Side-chain substitutions in a minibinder against a putative cysteine synthase

A helical glutamine, able both to donate and to accept hydrogen bonds, sat among the nonpolar side chains of this site on the putative cysteine synthase of Sinorhizobium fredii. The binder was a helical miniprotein of 116 residues. All structures and outcomes came from computational assessment of the interface, not from experiment.

Target sequence: MLHTTVTQLIGQTPVMSIDVPGRNATLVLKIEKNNPGGSMKDRMARSMVIAALQDGRLPPGGTIVESSSGNTGTGLALAALEFGLRFIAVVDHHAAPDKIRMMRALGAEIRYVEGDFREDEVAVVERQRLAAQLGAQLPGALFMNQSDNPANPEGYTGLVDELVAQLPDGIDAFVGCVGTGGSMTGISQRLKRNNPAVRTIAVEPAGSIVFGKPGHPYYQSGTGTPAGDEVGKVLDYGCIDEGVQVTDTQAFETARYIARRKGLLVGGSTGGAIYKALEFIGAGKLTGTVVTTVADGGEKYLGTIFDEEWMAKRRLLDPAIAAQLDGWLFGKARAA

Starting binder: SPEELFLQAYKYLLMGRFEEALKRLEEVVKENPDHPRALYNIALVHFWQGNTEKSIETFERAIEVDPSNVLYWAWLAFLLYRTGRPEEARKVLEEGLQRFPESERLKELLERLKKE

Predicted starting complex, target first:
């Protein structure tokens, strides 16, 4: 198909399998890093903008506003360019300079929150407050509000339709990361409509509060809900069979492992999802076709996850993780 | 039914499956040629697919069917302006402002044209 716009390149992403011999399972990776903005967030960004234009909340030539210096910001910048809108990205002083440069290259206007912030909690609240304020006060502006926007999870229904066509023998489980809850909800609800028996497992960082555990700092970006923030209203707990935590070390060492063993550069949240999928497979809790997403690429993390010094300074290195992954991938299930 | 087709089209729009959405919306218009919401969405899809002349024609049709919706006037003027037809965009905005004298959207668009 010859496409004429960048947002037409969103979706239709490939799948890649990793057989797990001896465990009667195949791990299937949906390669969402191949979207034009580099992540699965392109789908929800397009969906949220289309919904707002379709129902008149957003006028022609209007302004979209969102609190994001990451994948959602990039996706919204792309959508804004294509649909003739301005985009204001609200960020804080911890935003990575390269992520800011990417949004600027796509035409985004950057607004910084002011004040002294602890690393994780106060800046998030202030970013969201400023984004809501700008959406309410600027003429023709709208705060997308991804955490409370039903077009967020709805943007992922096409991902499931692709998976069903790509995997005609069926899907037995989905293991996905939970941030706002948009992708976890959208994917899980659609999968369960197709097959109510499918297992859905949500993965959050250790220190995230989505499933009621105590909050503490974590390094995984683009996933989880930190202490002091609210769990996204779009999250439907009813479509999730199990919520589990993954440590930064487990997630990041797995991303490094997959890069070295499969040549696939994945982001930190993907490492976490793969780690938990393989742990469940290795324990015999999941069999058959187990799907997860490569939500974004490891290219964005070359200065962190894939930097030995950065990892060592934060005490995140653990060579035992690679041995554990080898055991799950290449070992056989032990007789009970 | 036309309502079922419209709901199907909306879901396709959110997935970015514009050709499939358009097919359902055109079926709605075949059943009811004066359906303003369907005309509005058809016009948007044409714009998003780069079919700008069809988009303009469809917004003109939407205004003919329902001149009371200021959003149709704003879109028509915006598209005319973006395609190098500022004189026509001005006429649309001036006519729209006679009907909607309080519209900030139309006032803002007209001010942009005056600066050009």
């Amino acid at each position: 198909m010859l496409h004429t716009t960048v947002t037409q390149l969103i979706g239709q992403t490939p799948v890649m399998s990793i057989d797990v011999p001896g465990r009667n399972a195949t791990l299937v990776l949906k390669i969402e890093k191949n979207n034009p903005g580099g992540s699965m967030k392109d789908r929800m960004a397009r969906s949220m903008v289309i919904a707002a234009l379709q129902d008149g909340r957003l006028p022609p030539g209007g302004t979209i506003v969102e609190s994001s210096s990451g994948n959602t910001g990039t996706g919204l910048a792309l959508a804004a360019l294509e649909f003739g809108l301005r985009f204001i990205a609200v960020v804080d002083h911890h935003a990575a300079p390269d992520k800011i440069r990417m949004m600027r290259a796509l035409g985004a206007e950057i607004r910084y929150v002011e004040g002294d912030f602890r690393e994780d909690e106060v800046a998030v609240v202030e970013r969201q407050r400023l984004a809501a304020q700008l959406g309410a006060q600027l003429p023709g502006a709208l705060f997308m509000n991804q955490s409370d926007n039903p077009a967020n999870p709805e943007g992922y229904t096409g991902l499931v339709d692709e998976l069903v066509a790509q995997l005609p023998d069926g899907i037995d489980a989905f293991v996905g990361c939970v941030g706002t809850g948009g992708s976890m909800t959208g994917i899980s609800q659609r999968l369960k409509r197709n097959n109510p028996a499918v297992r859905t497992i949500a993965v959050e960082p250790a220190g995230s509060i989505v499933f009621g555990k105590p909050g503490h700092p974590y390094y995984q970006s683009g996933t989880g809900t930190p202490a002091g923030d609210e769990v996204g209203k779009v999250l439907d707990y009813g479509c999730i069979d199990e919520g589990v935590q993954v440590t930064d070390t487990q997630a990041f060492e797995t991303a490094r492992y997959i890069a070295r063993r499969k040549g696939l550069l994945v982001g930190g949240s993907t490492g976490g999802a793969i780690y938990k999928a393989l742990e469940f497979i290795g324990a015999g809790k999941l069999t058959g076709t187990v799907v997860t997403t490569v939500a974004d690429g490891g290219e964005k993390y070359l200065g962190t996850i894939f930097d030995e010094e950065w990892m060592a300074k934060r005490r995140l290195l653990d060579p035992a993780i690679a041995a554990q992954l080898d055991g799950w991938l290449f070992g056989k299930a032990r007789a009970a | 039914s036309p309502e079922e087709l419209f709901l199907q089209a909306y879901k396709y729009l959110l997935m970015g499956r514009f050709e499939e959405a358009l097919k359902r919306l055109e079926e709605v218009v075949k059943e009811n040629p004066d359906h303003p919401r369907a005309l509005y969405n058809i016009a948007l899809v044409h714009f998003w697919q780069g079919n700008t002349e069809k988009s303009i024609e469809t917004f003109e049709r939407a205004i003919e069917v329902d001149p009371s919706n200021v959003l149709y006037w704003a879109w028509l003027a915006f598209l005319l302006y973006r395609t190098g037809r500022p004189e026509e965009a001005r006429k649309v905005l001036e006519e729209g402002l006679q009907r909607f004298p309080e519209s900030e959207r139309l006032k803002e668009l007209l001010e942009r044209l005056k600066k050009e």

Initially, binder Tyr10, Tyr40 and Asn41 surrounded that glutamine, target Gln54. Binder Trp48 lay against target Ile50, Leu53 and Phe83, while binder helix 5 covered the target loop around Pro60. Each variant was built on and compared with the working design, the best so far.

Serine in place of Trp48 in helix 3, with methionine in place of Trp75 in helix 5, was predicted to destabilize the complex greatly. Between them, the tryptophans had covered target Ile50, Leu53, Pro60 and Phe83, and without them the binder could not be placed reliably. Lost nonpolar surface was the likely cause, though neither substitution was tested alone.

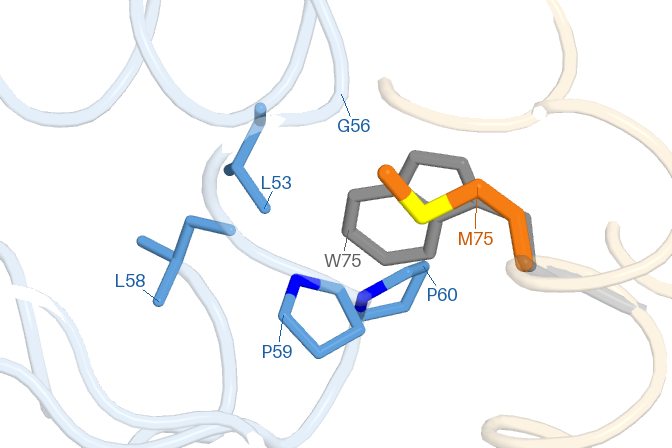
Methionine (orange) in place of Trp75 (gray, old binder overlaid on the new pose), with target Leu53, Pro59, Pro60 and neighbors in blue. In every panel, a dashed line is a polar contact in that particular model; only those that persist from model to model count as bonds in the text.

With arginine in place of Leu7 in helix 1 and lysine in place of Arg37 in helix 3, predicted affinity rose slightly. Neither position touched the target consistently before or after, so contacts did not explain the gain. This became the working design.

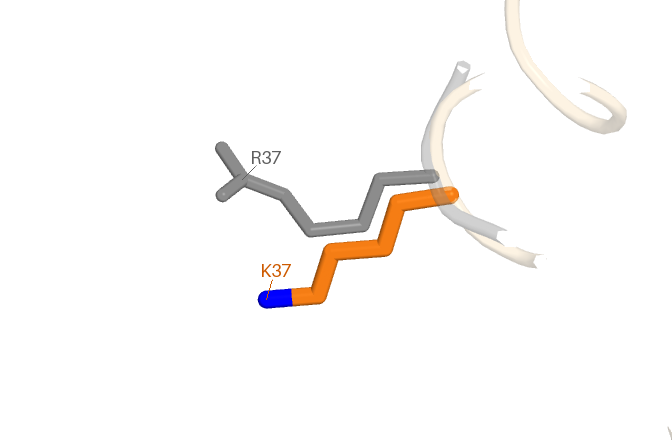
Lysine in place of Arg37, with no target residue near enough to draw.

Arginine in place of Lys37, with isoleucine in place of Leu44 in helix 3, ranked far worse. The leucine had grazed target Leu53 and Gln54, whereas isoleucine held no contact. Hydrogen bonds from binder Gln49 to target Thr4 and from binder Arg105 to the target Pro60 backbone also disappeared. Isoleucine branches close to the backbone and may have shifted how the helix sat.

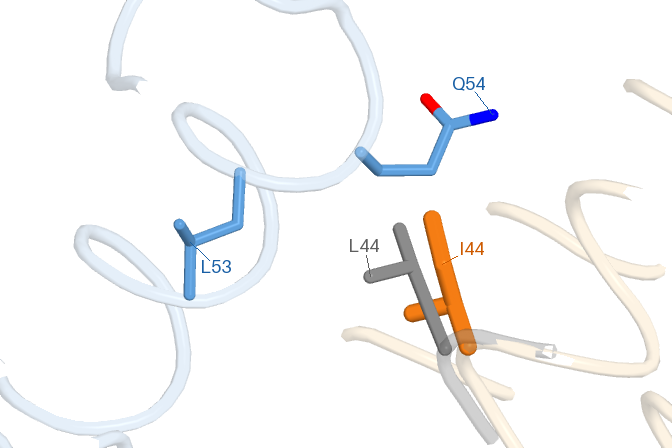
Isoleucine in place of Leu44, with target Leu53 and Gln54.

Tyrosine in place of Lys37 was predicted to weaken binding slightly. It formed a hydrogen bond to target Gln54 where lysine had made no lasting contact. The new bond perhaps did not repay the cost of accommodating the ring.

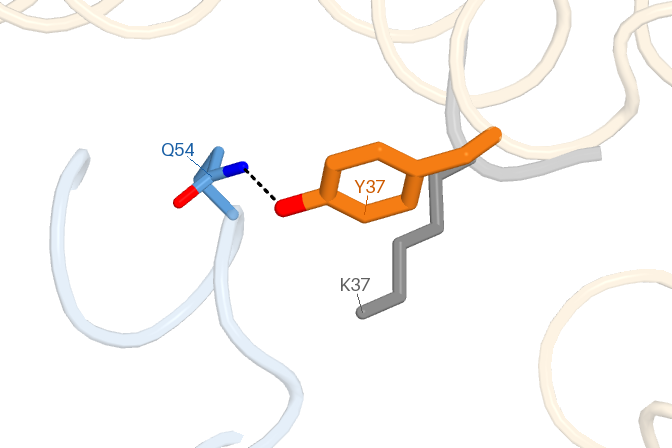
Tyrosine in place of Lys37, with target Gln54.

With arginine in place of Lys37 and valine in place of Leu71 in helix 5, predicted affinity fell. Leucine had lightly touched target Gly56, Pro59 and Pro60, but the shorter valine brushed only Gly56. Binder Phe47, Gln49 and Phe78 also lost their respective contacts with target Phe83, Thr4 and Gly84, suggesting a wider loosening.

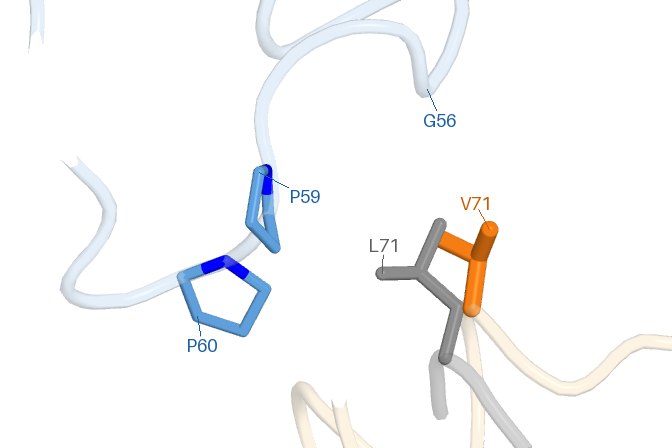
Valine in place of Leu71, with target Gly56, Pro59 and Pro60.

Glutamine in place of Asn41 in helix 3, together with arginine in place of Lys37, was predicted to destabilize the complex. The glutamine still rested against target Gln54 but lacked asparagine's hydrogen bond to it. Its extra methylene probably carried the amide out of position.

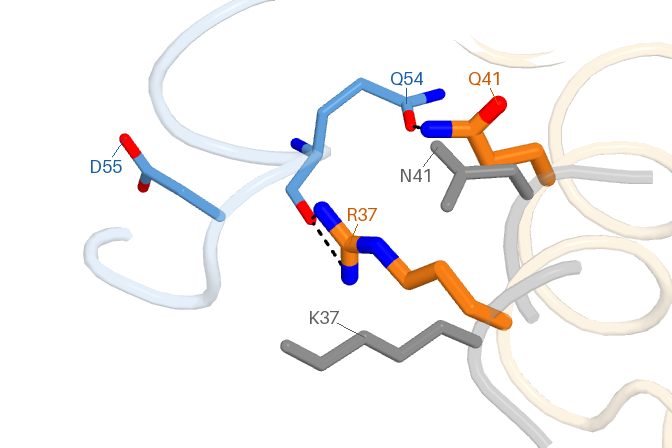
Glutamine in place of Asn41 and arginine in place of Lys37, with target Gln54 and Asp55.

A variant with phenylalanine in place of Leu44 and arginine in place of Lys37 ranked worse. The ring met target Leu53 and Gln54 more fully than leucine had, but binder Arg105 lost its hydrogen bond to the target Pro60 backbone. Added bulk here may have compromised the fit elsewhere.

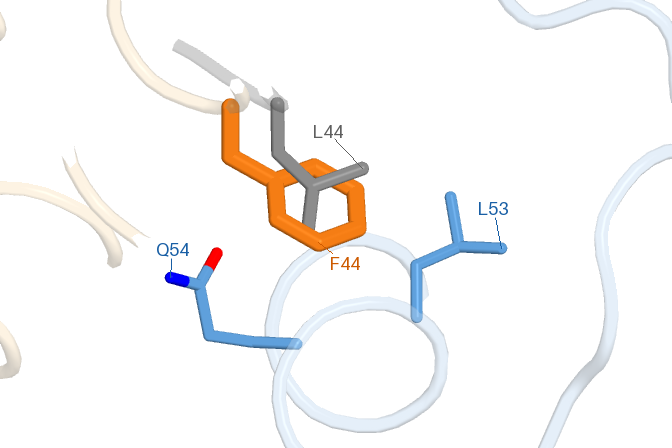
Phenylalanine in place of Leu44, with target Leu53 and Gln54.

Alanine in place of Lys11 in helix 1, with arginine in place of Lys37, was predicted to strengthen binding, and both were carried forward. Neither position had a persistent target contact before or after. Elsewhere, binder Tyr40 gained a hydrogen bond to the target Gln54 backbone, and binder Leu44 and Leu71 settled against target Gln54 and Gly56 respectively, although binder Arg105 lost its bond to target Pro60. A small, uncharged, helix-favoring residue may have allowed closer seating.

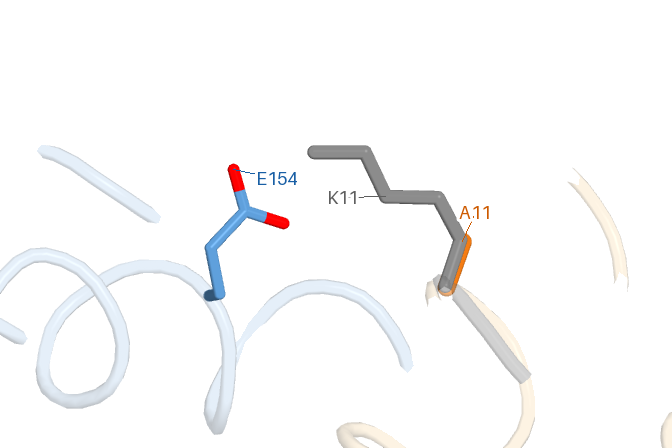
Alanine in place of Lys11, with target Glu154.

With lysine in place of Ala11 and tyrosine in place of Leu14, both in helix 1, predicted affinity fell slightly. Leucine had lain against target Ser47, Ile50, Ala51 and Glu154. Tyrosine kept only Ile50 and Ala51 of these and added a hydrogen bond to target Gln54, while the lysine approached the like charge of target Arg190. Either repulsion or lost packing could have offset the new bond.

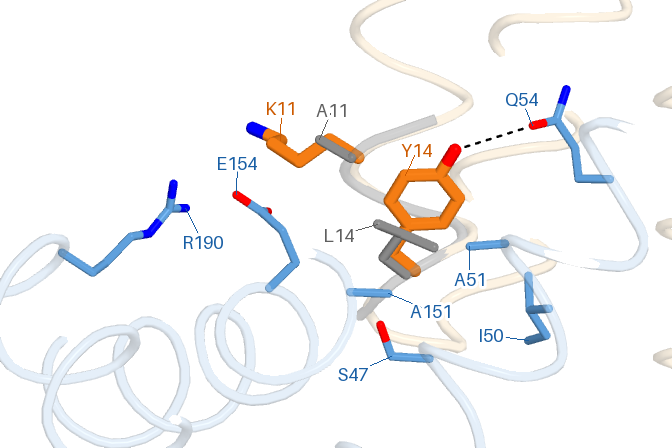
Tyrosine in place of Leu14 and lysine in place of Ala11, with target residues including Ile50, Ala51, Gln54, Glu154 and Arg190.

Tyrosine in place of Phe47 in helix 3, paired with lysine in place of Ala11, was predicted to weaken binding. The ring lost its contact with target Phe83, possibly because the hydroxyl suited that nonpolar spot poorly, and the lysine found no regular partner. At target Gln54, binder Tyr40 traded its backbone hydrogen bond for packing, and binder Leu44 no longer packed.

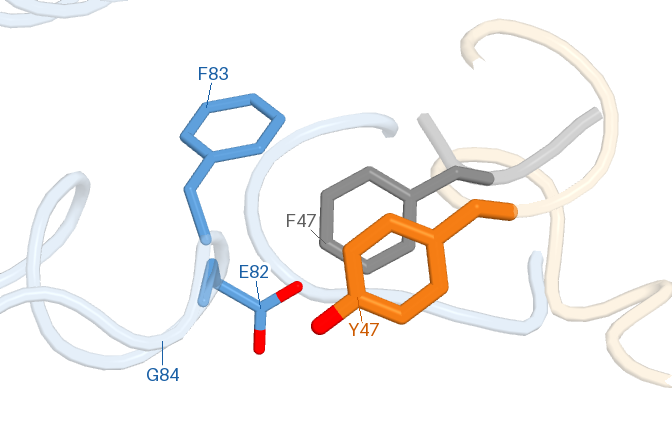
Tyrosine in place of Phe47, with target Glu82, Phe83 and Gly84.

Tyrosine in place of Trp48 was predicted to stabilize the complex and entered the working design. It kept tryptophan's contacts with target Ile50 and Phe83 while adding packing and a hydrogen bond at target Gln54. Binder Tyr10 and Leu13 also reached target Ala51 and Gln54 respectively. These gains apparently outweighed lost contacts with target Gly56 and the loss of binder Tyr40's bond to the Gln54 backbone.

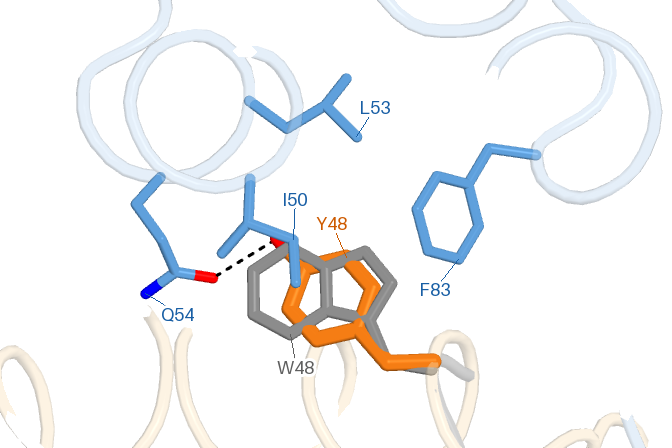
Tyrosine in place of Trp48, with target Ile50, Leu53, Gln54 and Phe83.

Glutamine in place of Arg7, lysine in place of Ala11 and tryptophan in place of Tyr48 together ranked far worse. Tryptophan covered target Ile50, Leu53 and Phe83 but gave up tyrosine's contacts with Gln54. Binder Leu13, Leu14 and Phe18 lost their respective contacts with target Gln54, Ile50 and Gln8. Binder positions 7 and 11 held no contact in either form, but the drop could not be assigned to tryptophan alone.

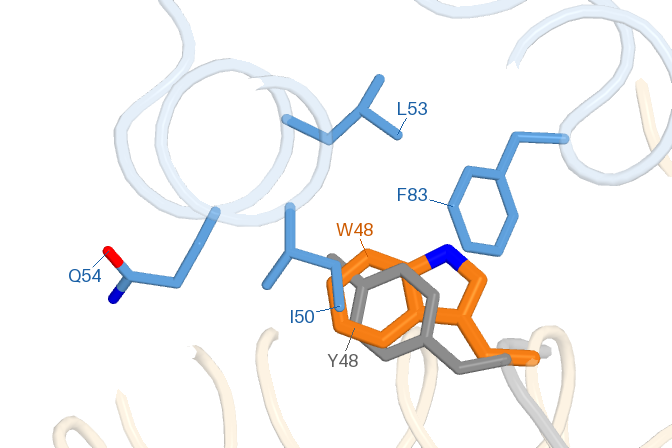
Tryptophan in place of Tyr48, with target Ile50, Leu53, Gln54 and Phe83.

With phenylalanine in place of Tyr48, glutamate in place of Gln49 and tryptophan in place of Phe78, predicted affinity rose slightly, and all three were kept. Phenylalanine exchanged target Gln54 for the nonpolar Leu53 while retaining Ile50 and Phe83, and binder Tyr40 regained its bond to the Gln54 backbone. Glutamate preserved the backbone hydrogen bond to target Thr4. In helix 5, tryptophan covered target Pro60, Gly61 and Gly84 as its predecessor had. No single substitution could be credited.

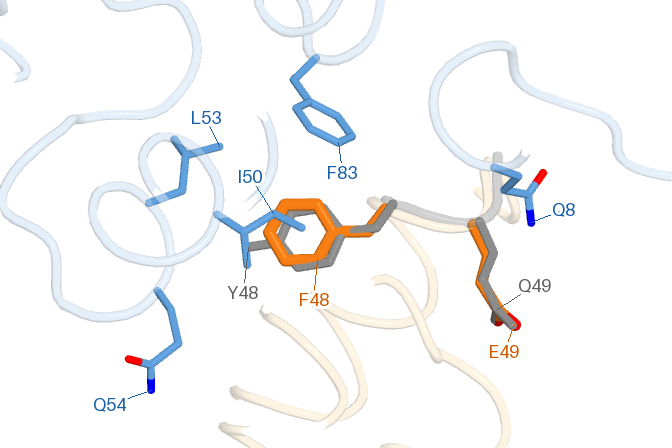
Phenylalanine in place of Tyr48 and glutamate in place of Gln49, with target Gln8, Ile50, Leu53, Gln54 and Phe83.

Threonine in place of Tyr10 in helix 1 ranked slightly worse. The ring had rested on target Gln54, which the shorter threonine scarcely reached. Binder Leu13 and Leu14 took up contact with Gln54, but Leu14 left target Ser47, Ile50 and Glu154, and binder Arg17 neared the positive target Arg190. The ring had probably helped position the helix.

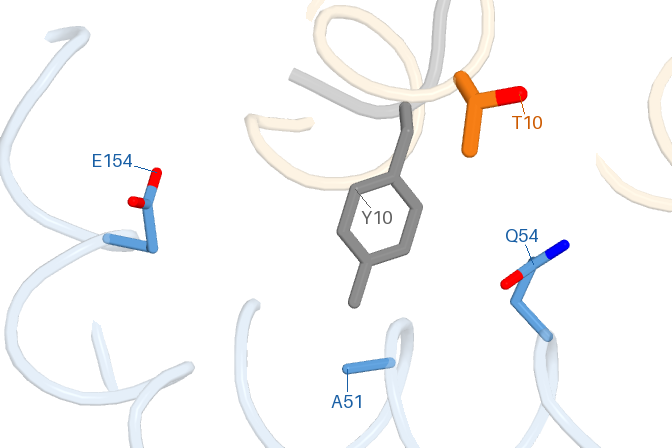
Threonine in place of Tyr10, with target Ala51, Gln54 and Glu154.

The best design overall differed from the start by Arg7, Ala11, Phe48, Glu49 and Trp78. It ranked far better than the starting binder, and its interface was predicted with confidence.

Final binder: SPEELFRQAYAYLLMGRFEEALKRLEEVVKENPDHPRALYNIALVHFFEGNTEKSIETFERAIEVDPSNVLYWAWLAWLLYRTGRPEEARKVLEEGLQRFPESERLKELLERLKKE

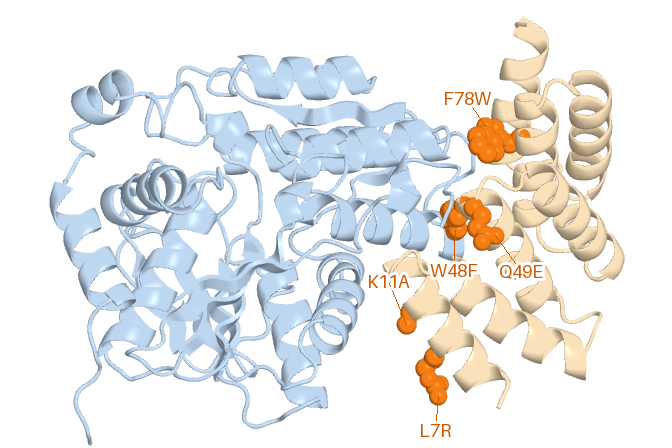
The final complex, with the target pale blue, the binder pale orange and side chains that differ from the start as orange spheres.

The predictions favored aromatic cover for the target's nonpolar surface: phenylalanine or tyrosine at binder position 48 against target Ile50 and Phe83, phenylalanine at 47, and large rings at 75 and 78 over target Pro60. Around target Gln54, they favored packing from binder Tyr10 and Leu44 and hydrogen bonds from Tyr40 and Asn41. Binder Leu14 and Met15 supplied further nonpolar contact, binder Arg17 formed a salt bridge with target Asp161, and alanine appeared preferable to lysine at binder position 11. The changes to avoid, mostly inferred from combined substitutions, were shrinking binder positions 10 or 71, removing the rings at 48 and 75, reshaping Leu44, lengthening Asn41 and adding a hydroxyl at 47. An extra hydrogen bond to target Gln54 was not by itself enough to raise predicted affinity.